Researcher: The target comes from a Rhizophagus Crinkler effector protein N-terminal domain-containing protein: MTYLRYFIFLYLIILLSYKANSAEVTLRCLIFLGENDTSAQSVSVVKVDDDQHVDKIKWEIKKKWPRLEKYNPDQITLRKMNDKITTKKLITSFYNDKVERGVEMIPVNSISVYFPEGSPMDCENCIDIAVYLRREKRDEL

The starting binder is an antibody Fv: VH: QITLKESGPTLVKPTQTLTLTCTVSGFDLFLAVVHWIRQPPGKALEWLGVIVPDETKNYNAAFMSRLTITKDNSKNQVVLTMNNMDPVDTATYYCARGNAIRRAFDYWGQGTLVTVSS VL: DIQMTQSPSSLSASVGDRVTITCKASQDISNYLAWYQQKPGKAPKLLIYDASYKWTGVPDRFSGSGYGTDFTFTISSLQPEDIATYFCQQNYKYPYTFGQGTKLEIK

Co-folded model of the target and the binder:
């Protein structure tokens, strides 16, 4: 009896510690695949712990998309969407205006800086992160 | 393999309505940008208009009173409709994909000749 | 509407020559300029985007430069298969507009 109560108490402490320290977030990323891309743009869902650095999202995206292996991490810019926006509207807005919406996610920051309330789940077909691929630096000229 | 193909060729009488269908393959029209362009014989290319993923359209003001662009994603088709055709509208008509990042027209249809004569 | 003035209208050169074509915009278009190649009876092909970047599969002899209003397209060593009409296009704002074209011939 005493040992069972002890193990239940330890289990609850571990569960509370896990919730207090990190949570998994599910993030819908729109990748602007511009050059020689037969698919044009692509949506990718990534799952990361919110206590990880933003850079982890870049590595998860690169794992899913082998053609992204040619890009260094500093050529991949992540922008968190401030407002609910669908894939179609985000593509249209960028094509027409060339404005990169949202706020740039700084690679060394914790993911929880940008998603403090966990996974954004309230909008069907919305995008949480826009992913922009930079060309090699200008001195490629 | 990315392809775009215009319907036709078409002979149209003056005052009639032209309808051209661009059938696409190898990419998701749902997310794509598609333009219509024409080239009169021996002359420069003229941009007609565009349809973007949210079905917003932009038309060249010179044609917008008689021009309609629509799409059907389930059929992989983009349709150009131009009313009140005139002999000066005789041209090769192209559909082309706009690159979402670079805006340049990265893939073009083969083109279709539209002749307007009585 | 943004006018694109292209020169020369025609050009004759020998294999191995350096060929230069210019394009002027009636207003500042930043680097929103593309170059296309069109062979007789064929659709245009994209060569250069954003004024200076080669599209996929485009040979290294093709290049572009410029910013603002003045743009240059260059073939560093002309090849027989380069016989075509070349034209620029601005994609800065609607309506997108084209240069009148340069017809390139081999001597």

Where do they meet?

Modeller: The site combines a helical stretch of the target, including I91, T92, F94 and Y95, with loops carrying F32, G34 to T38, Q41, K98 and R135. Binder residues are marked HC or LC for heavy or light chain and numbered sequentially along each; unmarked residues are the target's. All structures and outcomes here are predictions, with no binder made or assayed.

Researcher: What happens with HC H35→Y and HC N99→Y?

Modeller: They are predicted to diminish binding sharply. HC H35 hydrogen-bonds to Y95 and rests against it, while HC N99 bonds to the G34 backbone. The variant has no reliable pose, so I can only infer that tyrosine is too bulky for one or both polar contacts.

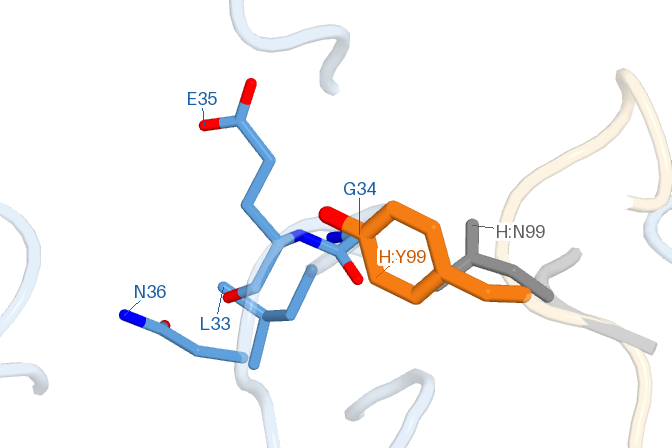
HC N99→Y overlaid on the earlier pose near G34 and E35, with the old side chain gray, the new one orange and target residues blue. Each close-up shows one of several predicted models, with close polar atoms joined by dashes; the description keeps to bonds found in a majority of the models.

Researcher: And HC V33→L with LC Y49→Q and LC T56→Q?

Modeller: That is predicted to be harmful. The pose changes, and HC residue 33 leaves Y95 for V108. LC Y49 loses its packing and hydrogen bond with E35, LC T56 its faint contact with N36, and neither glutamine finds a lasting partner.

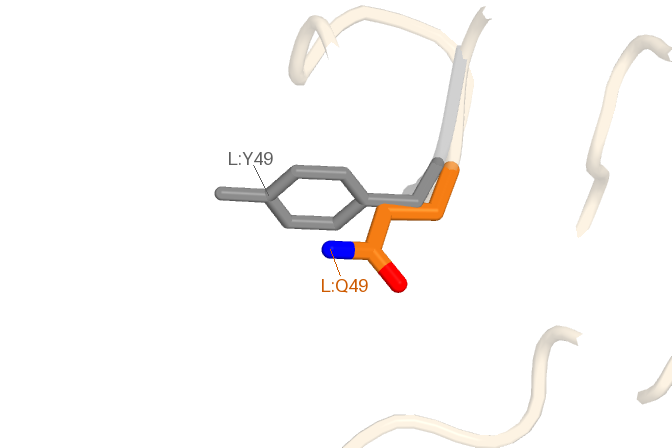
LC Y49→Q, with the old binder overlaid on the new pose and no target residue close enough to draw.

Researcher: How about HC D54→L and LC D50→E?

Modeller: Predicted binding falls steeply, and the start remains the baseline. HC D54 lies against K88 and T92 and hydrogen-bonds to T92, which a leucine side chain cannot do. LC D50 has no stable contact to lose, but with the variant's placement uncertain, neither swap can be singled out.

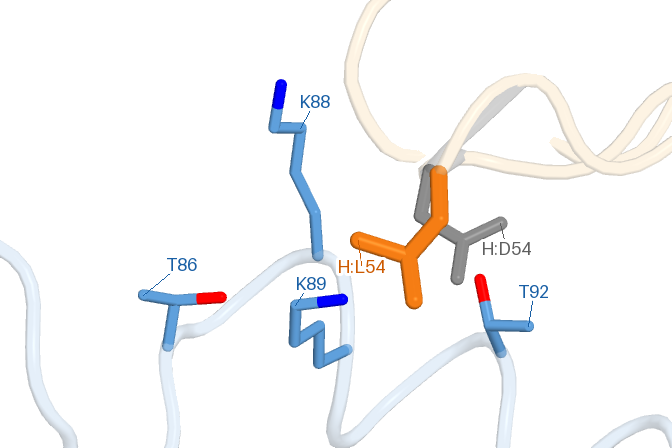
HC D54→L overlaid on the earlier pose near K88, K89 and T92.

Researcher: What about HC A100→V with LC T56→Y?

Modeller: This pair is predicted to boost binding and becomes the baseline. HC A100 meets only Q41, whereas valine also reaches F32, I91, F94 and Y95, plausibly filling a hydrophobic hollow between loop and helix. LC Y56 settles against N36, which threonine only grazes. Either swap or both could be responsible.

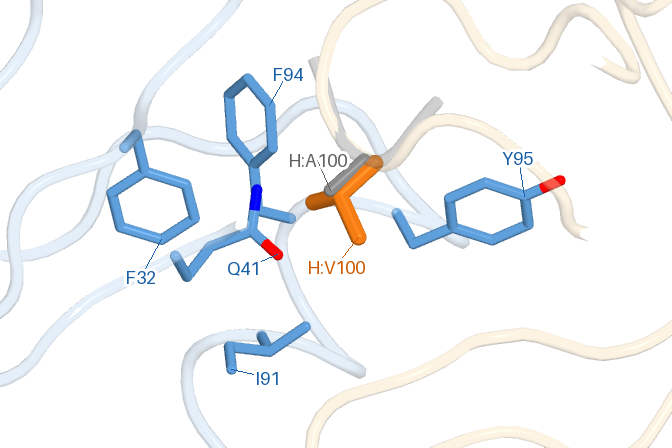
HC A100→V among F32, Q41, I91, F94 and Y95.

Researcher: From there, HC G98→A and LC K54→R?

Modeller: They are predicted to be harmless but bring no clear gain, so neither is kept. Alanine's methyl rests on Y95, which glycine hardly reaches. Y95 gains a hydrogen bond from LC Y96 and loses one from the HC R103 backbone, perhaps an even trade. LC residue 54 makes no consistent contact either way.

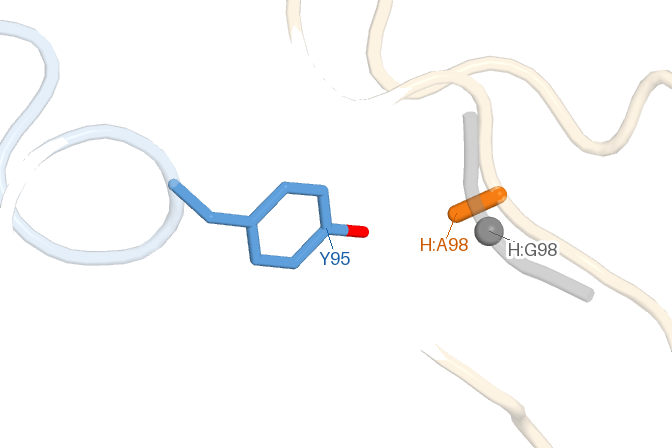
HC G98→A beside Y95.

Researcher: What do HC V33→L and HC I101→L do?

Modeller: They are predicted to be very harmful. HC L33 still meets Y95, but HC residue 101 shifts from F32 and L33 to G34 and F94. HC V100 loses Y95, and HC D54 loses a hydrogen bond to T92. Even conservative changes in shape seem able to unsettle neighbouring contacts.

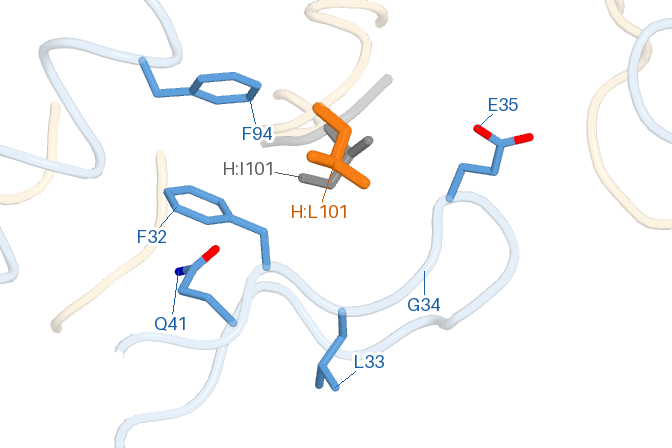
HC I101→L near F32, L33, G34 and F94.

Researcher: And HC F30→H with HC P53→R?

Modeller: Binding is predicted to diminish greatly. Both original residues lean on K88, and the proline also on I91. No dependable pose emerges, though arginine would plausibly crowd the helix and bring positive charge near K88 and K89.

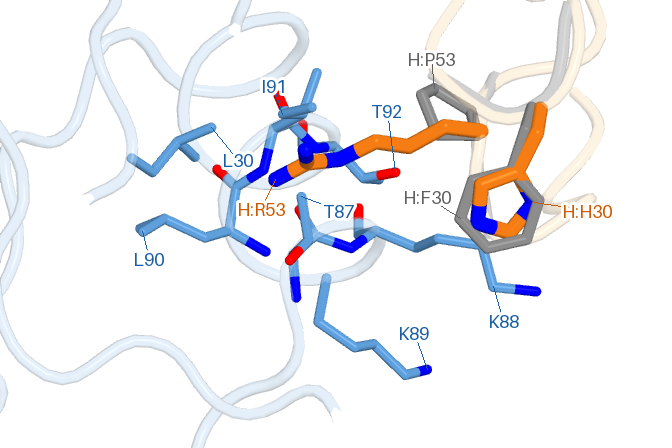
HC P53→R and HC F30→H overlaid on the earlier pose near K88, K89 and I91.

Researcher: What of HC V52→F and HC I101→G?

Modeller: The prediction is strongly harmful, again without a trustworthy pose. HC V52 sits against T92, where an aromatic ring may not fit, and glycine removes the side chain touching F32 and L33. This variant cannot separate the two effects.

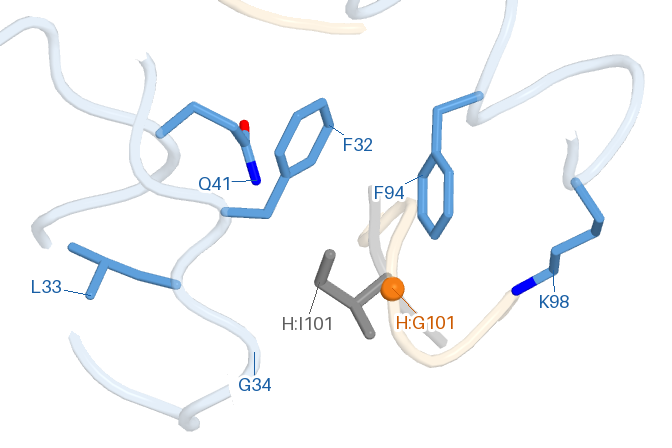
HC I101→G overlaid on the earlier pose near F32, L33 and F94.

Researcher: How do HC L31→P and LC D50→I fare?

Modeller: They are predicted to diminish binding severely. The binder sits differently, and neither new residue holds on to the target. Gone are HC L31's packing against T87 and I91 and the salt bridge that LC D50 makes with R135 in this baseline. Proline may also distort its loop.

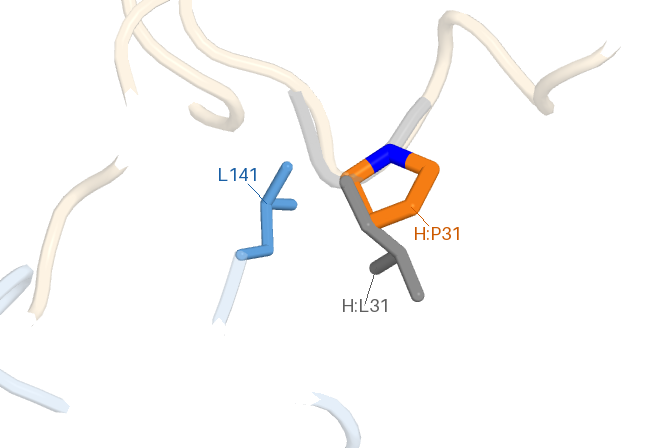
HC L31→P near L141, with the old binder overlaid on the new pose.

Researcher: Suppose HC I101→G comes with LC W55→S?

Modeller: Predicted binding is about unchanged, and the baseline stays. Glycine gives up F32 and L33 and only brushes F94, while serine loses tryptophan's contact with N36. HC Y107 gains packing against T38, but other contacts disappear, so the tolerance is not well explained. It does cast suspicion on HC V52→F in the previous glycine variant.

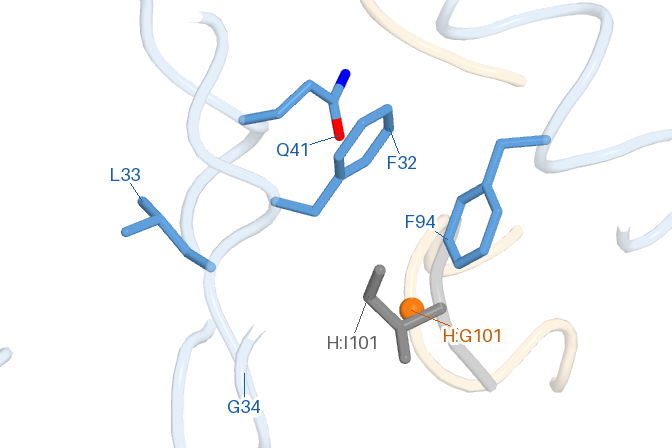
HC I101→G near F32, L33 and F94.

Researcher: What about HC L31→F and HC G98→I?

Modeller: Together they are predicted to be highly harmful. Phenylalanine keeps T87 and I91 and adds V43, and isoleucine presses on Y95. Despite further gains, HC H35 loses its packing with Y95, HC V100 loses F32, and HC D54 loses a hydrogen bond to T92. The added bulk may displace better-fitting contacts.

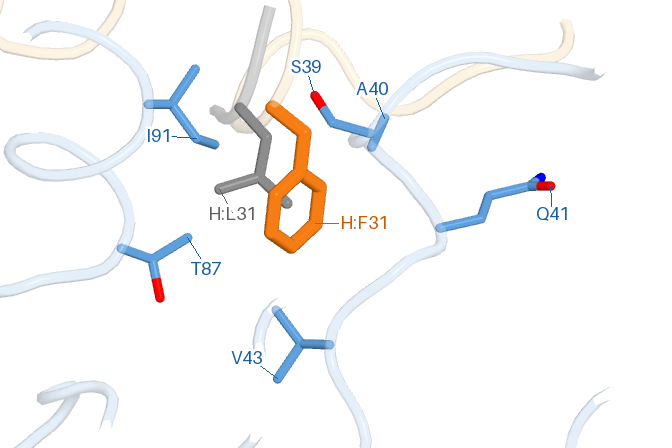
HC L31→F near V43, T87 and I91.

Researcher: And HC V52→W, HC V100→H and HC R103→W?

Modeller: A large drop in binding is predicted, with no convincing pose. Rings replace the compact valines at T92 and the hydrophobic hollow, and the arginine that hydrogen-bonds to the Y95 backbone is gone. Overcrowding is a reasonable guess.

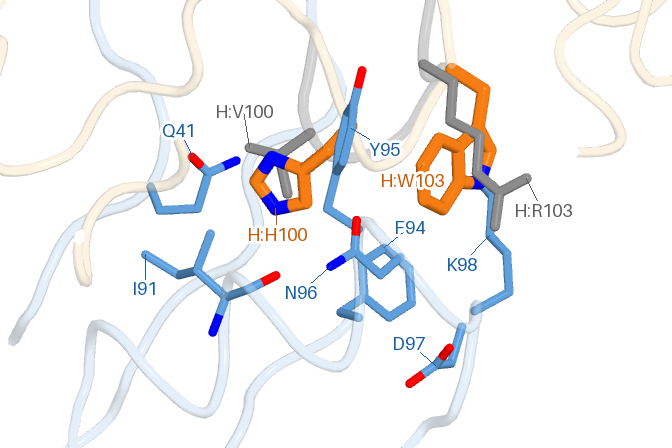
HC V100→H and HC R103→W overlaid on the earlier pose near I91, F94, Y95 and K98.

Researcher: What follows from HC F30→A, HC G98→A and HC R102→S?

Modeller: The trio is predicted to be helpful and joins the baseline. Serine removes a positive charge near R135, probably easing repulsion. HC A98 rests on Y95, while HC A30 largely lets go of K88. LC Y49 gains packing with E35 and LC Y96 bonds to Y95, although some heavy-chain contacts with Y95 and T92 lapse. Since HC G98→A appears in a neutral variant too, it may not account for the gain alone.

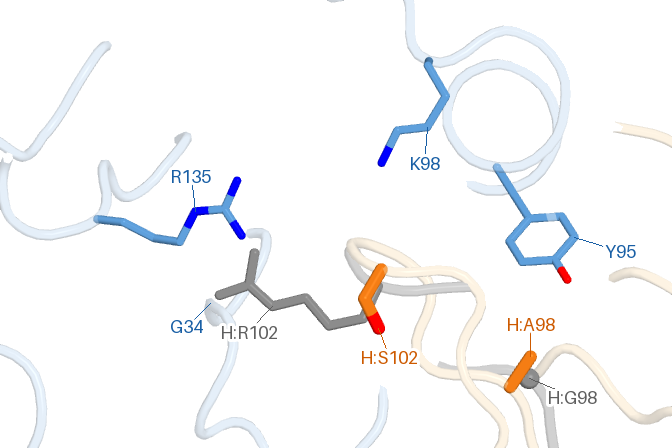
HC R102→S and HC G98→A near Y95, K98 and R135.

Researcher: How about HC Y107→L with LC Y32→N?

Modeller: These are predicted to boost binding, and both carry forward. LC N32 hydrogen-bonds to K98, where tyrosine only packs, and the smaller residue may make room for the new salt bridge between LC D50 and K98. The LC K54 backbone also bonds to N36, while the HC I101 backbone releases K98. HC residue 107 merely skims T38 before and after, though it could contribute indirectly.

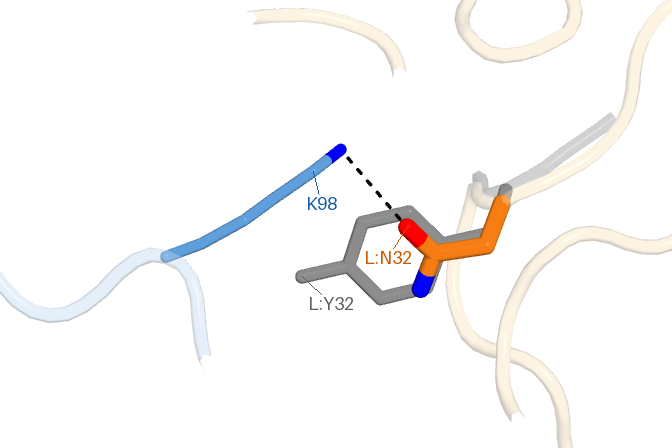
LC Y32→N beside K98.

Researcher: And HC S102→T, LC D50→N and LC Y53→F?

Modeller: They are predicted to be harmless, with no clear benefit, so the baseline holds. Asparagine forfeits salt bridges to K98 and R135 but removes a negative charge near E35, which may compensate. LC F53 still lies against R135, and HC T102 only grazes E35 and K98. LC Y49 switches its hydrogen bond from E35 to R135.

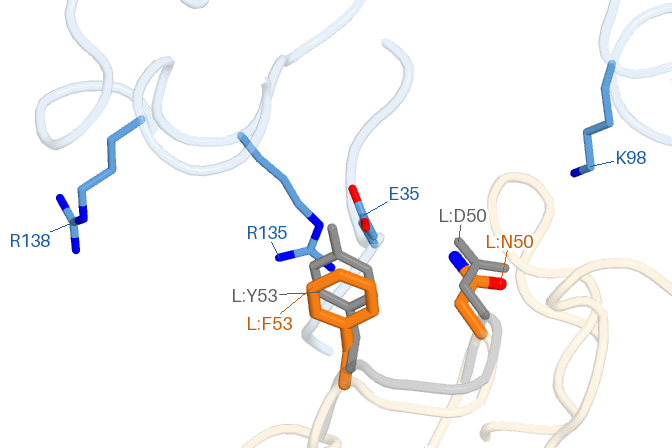
LC D50→N and LC Y53→F near E35, K98 and R135.

Researcher: Which design ranks highest overall?

Modeller: The one with HC F30→A, HC G98→A, HC A100→V, HC R102→S, HC Y107→L, LC Y32→N and LC T56→Y. Its interface is confidently modelled, and it is predicted to bind far better than the start: VH: QITLKESGPTLVKPTQTLTLTCTVSGFDLALAVVHWIRQPPGKALEWLGVIVPDETKNYNAAFMSRLTITKDNSKNQVVLTMNNMDPVDTATYYCARANVISRAFDLWGQGTLVTVSS VL: DIQMTQSPSSLSASVGDRVTITCKASQDISNNLAWYQQKPGKAPKLLIYDASYKWYGVPDRFSGSGYGTDFTFTISSLQPEDIATYFCQQNYKYPYTFGQGTKLEIK

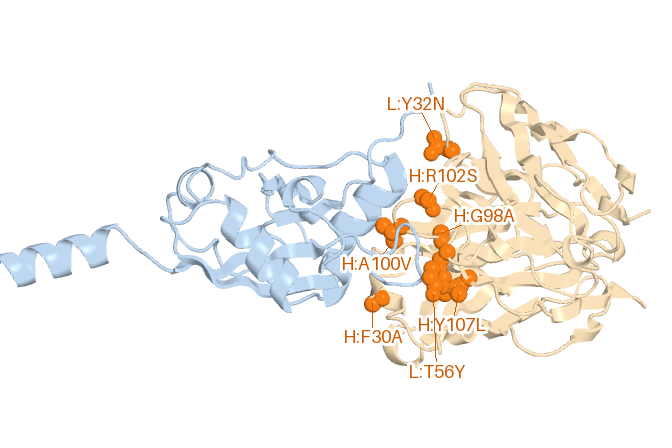
The final complex, with the target pale blue, the binder pale orange and side chains that differ from the start as orange spheres.

Researcher: So what does this target want from a binder?

Modeller: The predictions favor compact nonpolar side chains along the helical stretch: HC L31 and HC P53 at I91, HC V52 at T92, HC V33 and HC A98 at Y95, and HC V100 between F32 and I91. Hydrogen bonds surround them, from HC H35 and LC Y96 to Y95, HC N99 to the G34 backbone, HC R103 to the Y95 and N96 backbones, LC Y49 to E35, and LC N32 to K98. Acidic or small neutral residues suit the target's basic ones, with HC D54 at K89, LC D50 at K98 and R135, and serine rather than arginine at HC position 102.

They disfavor variants that add bulk at HC positions 33, 35, 52, 53 or 99, go well beyond alanine at HC position 98, or strip the polar anchors at T92 and E35. HC position 101 and LC position 55 look more forgiving, at least of smaller residues. Because the swaps all come in groups, each single-position preference remains an inference.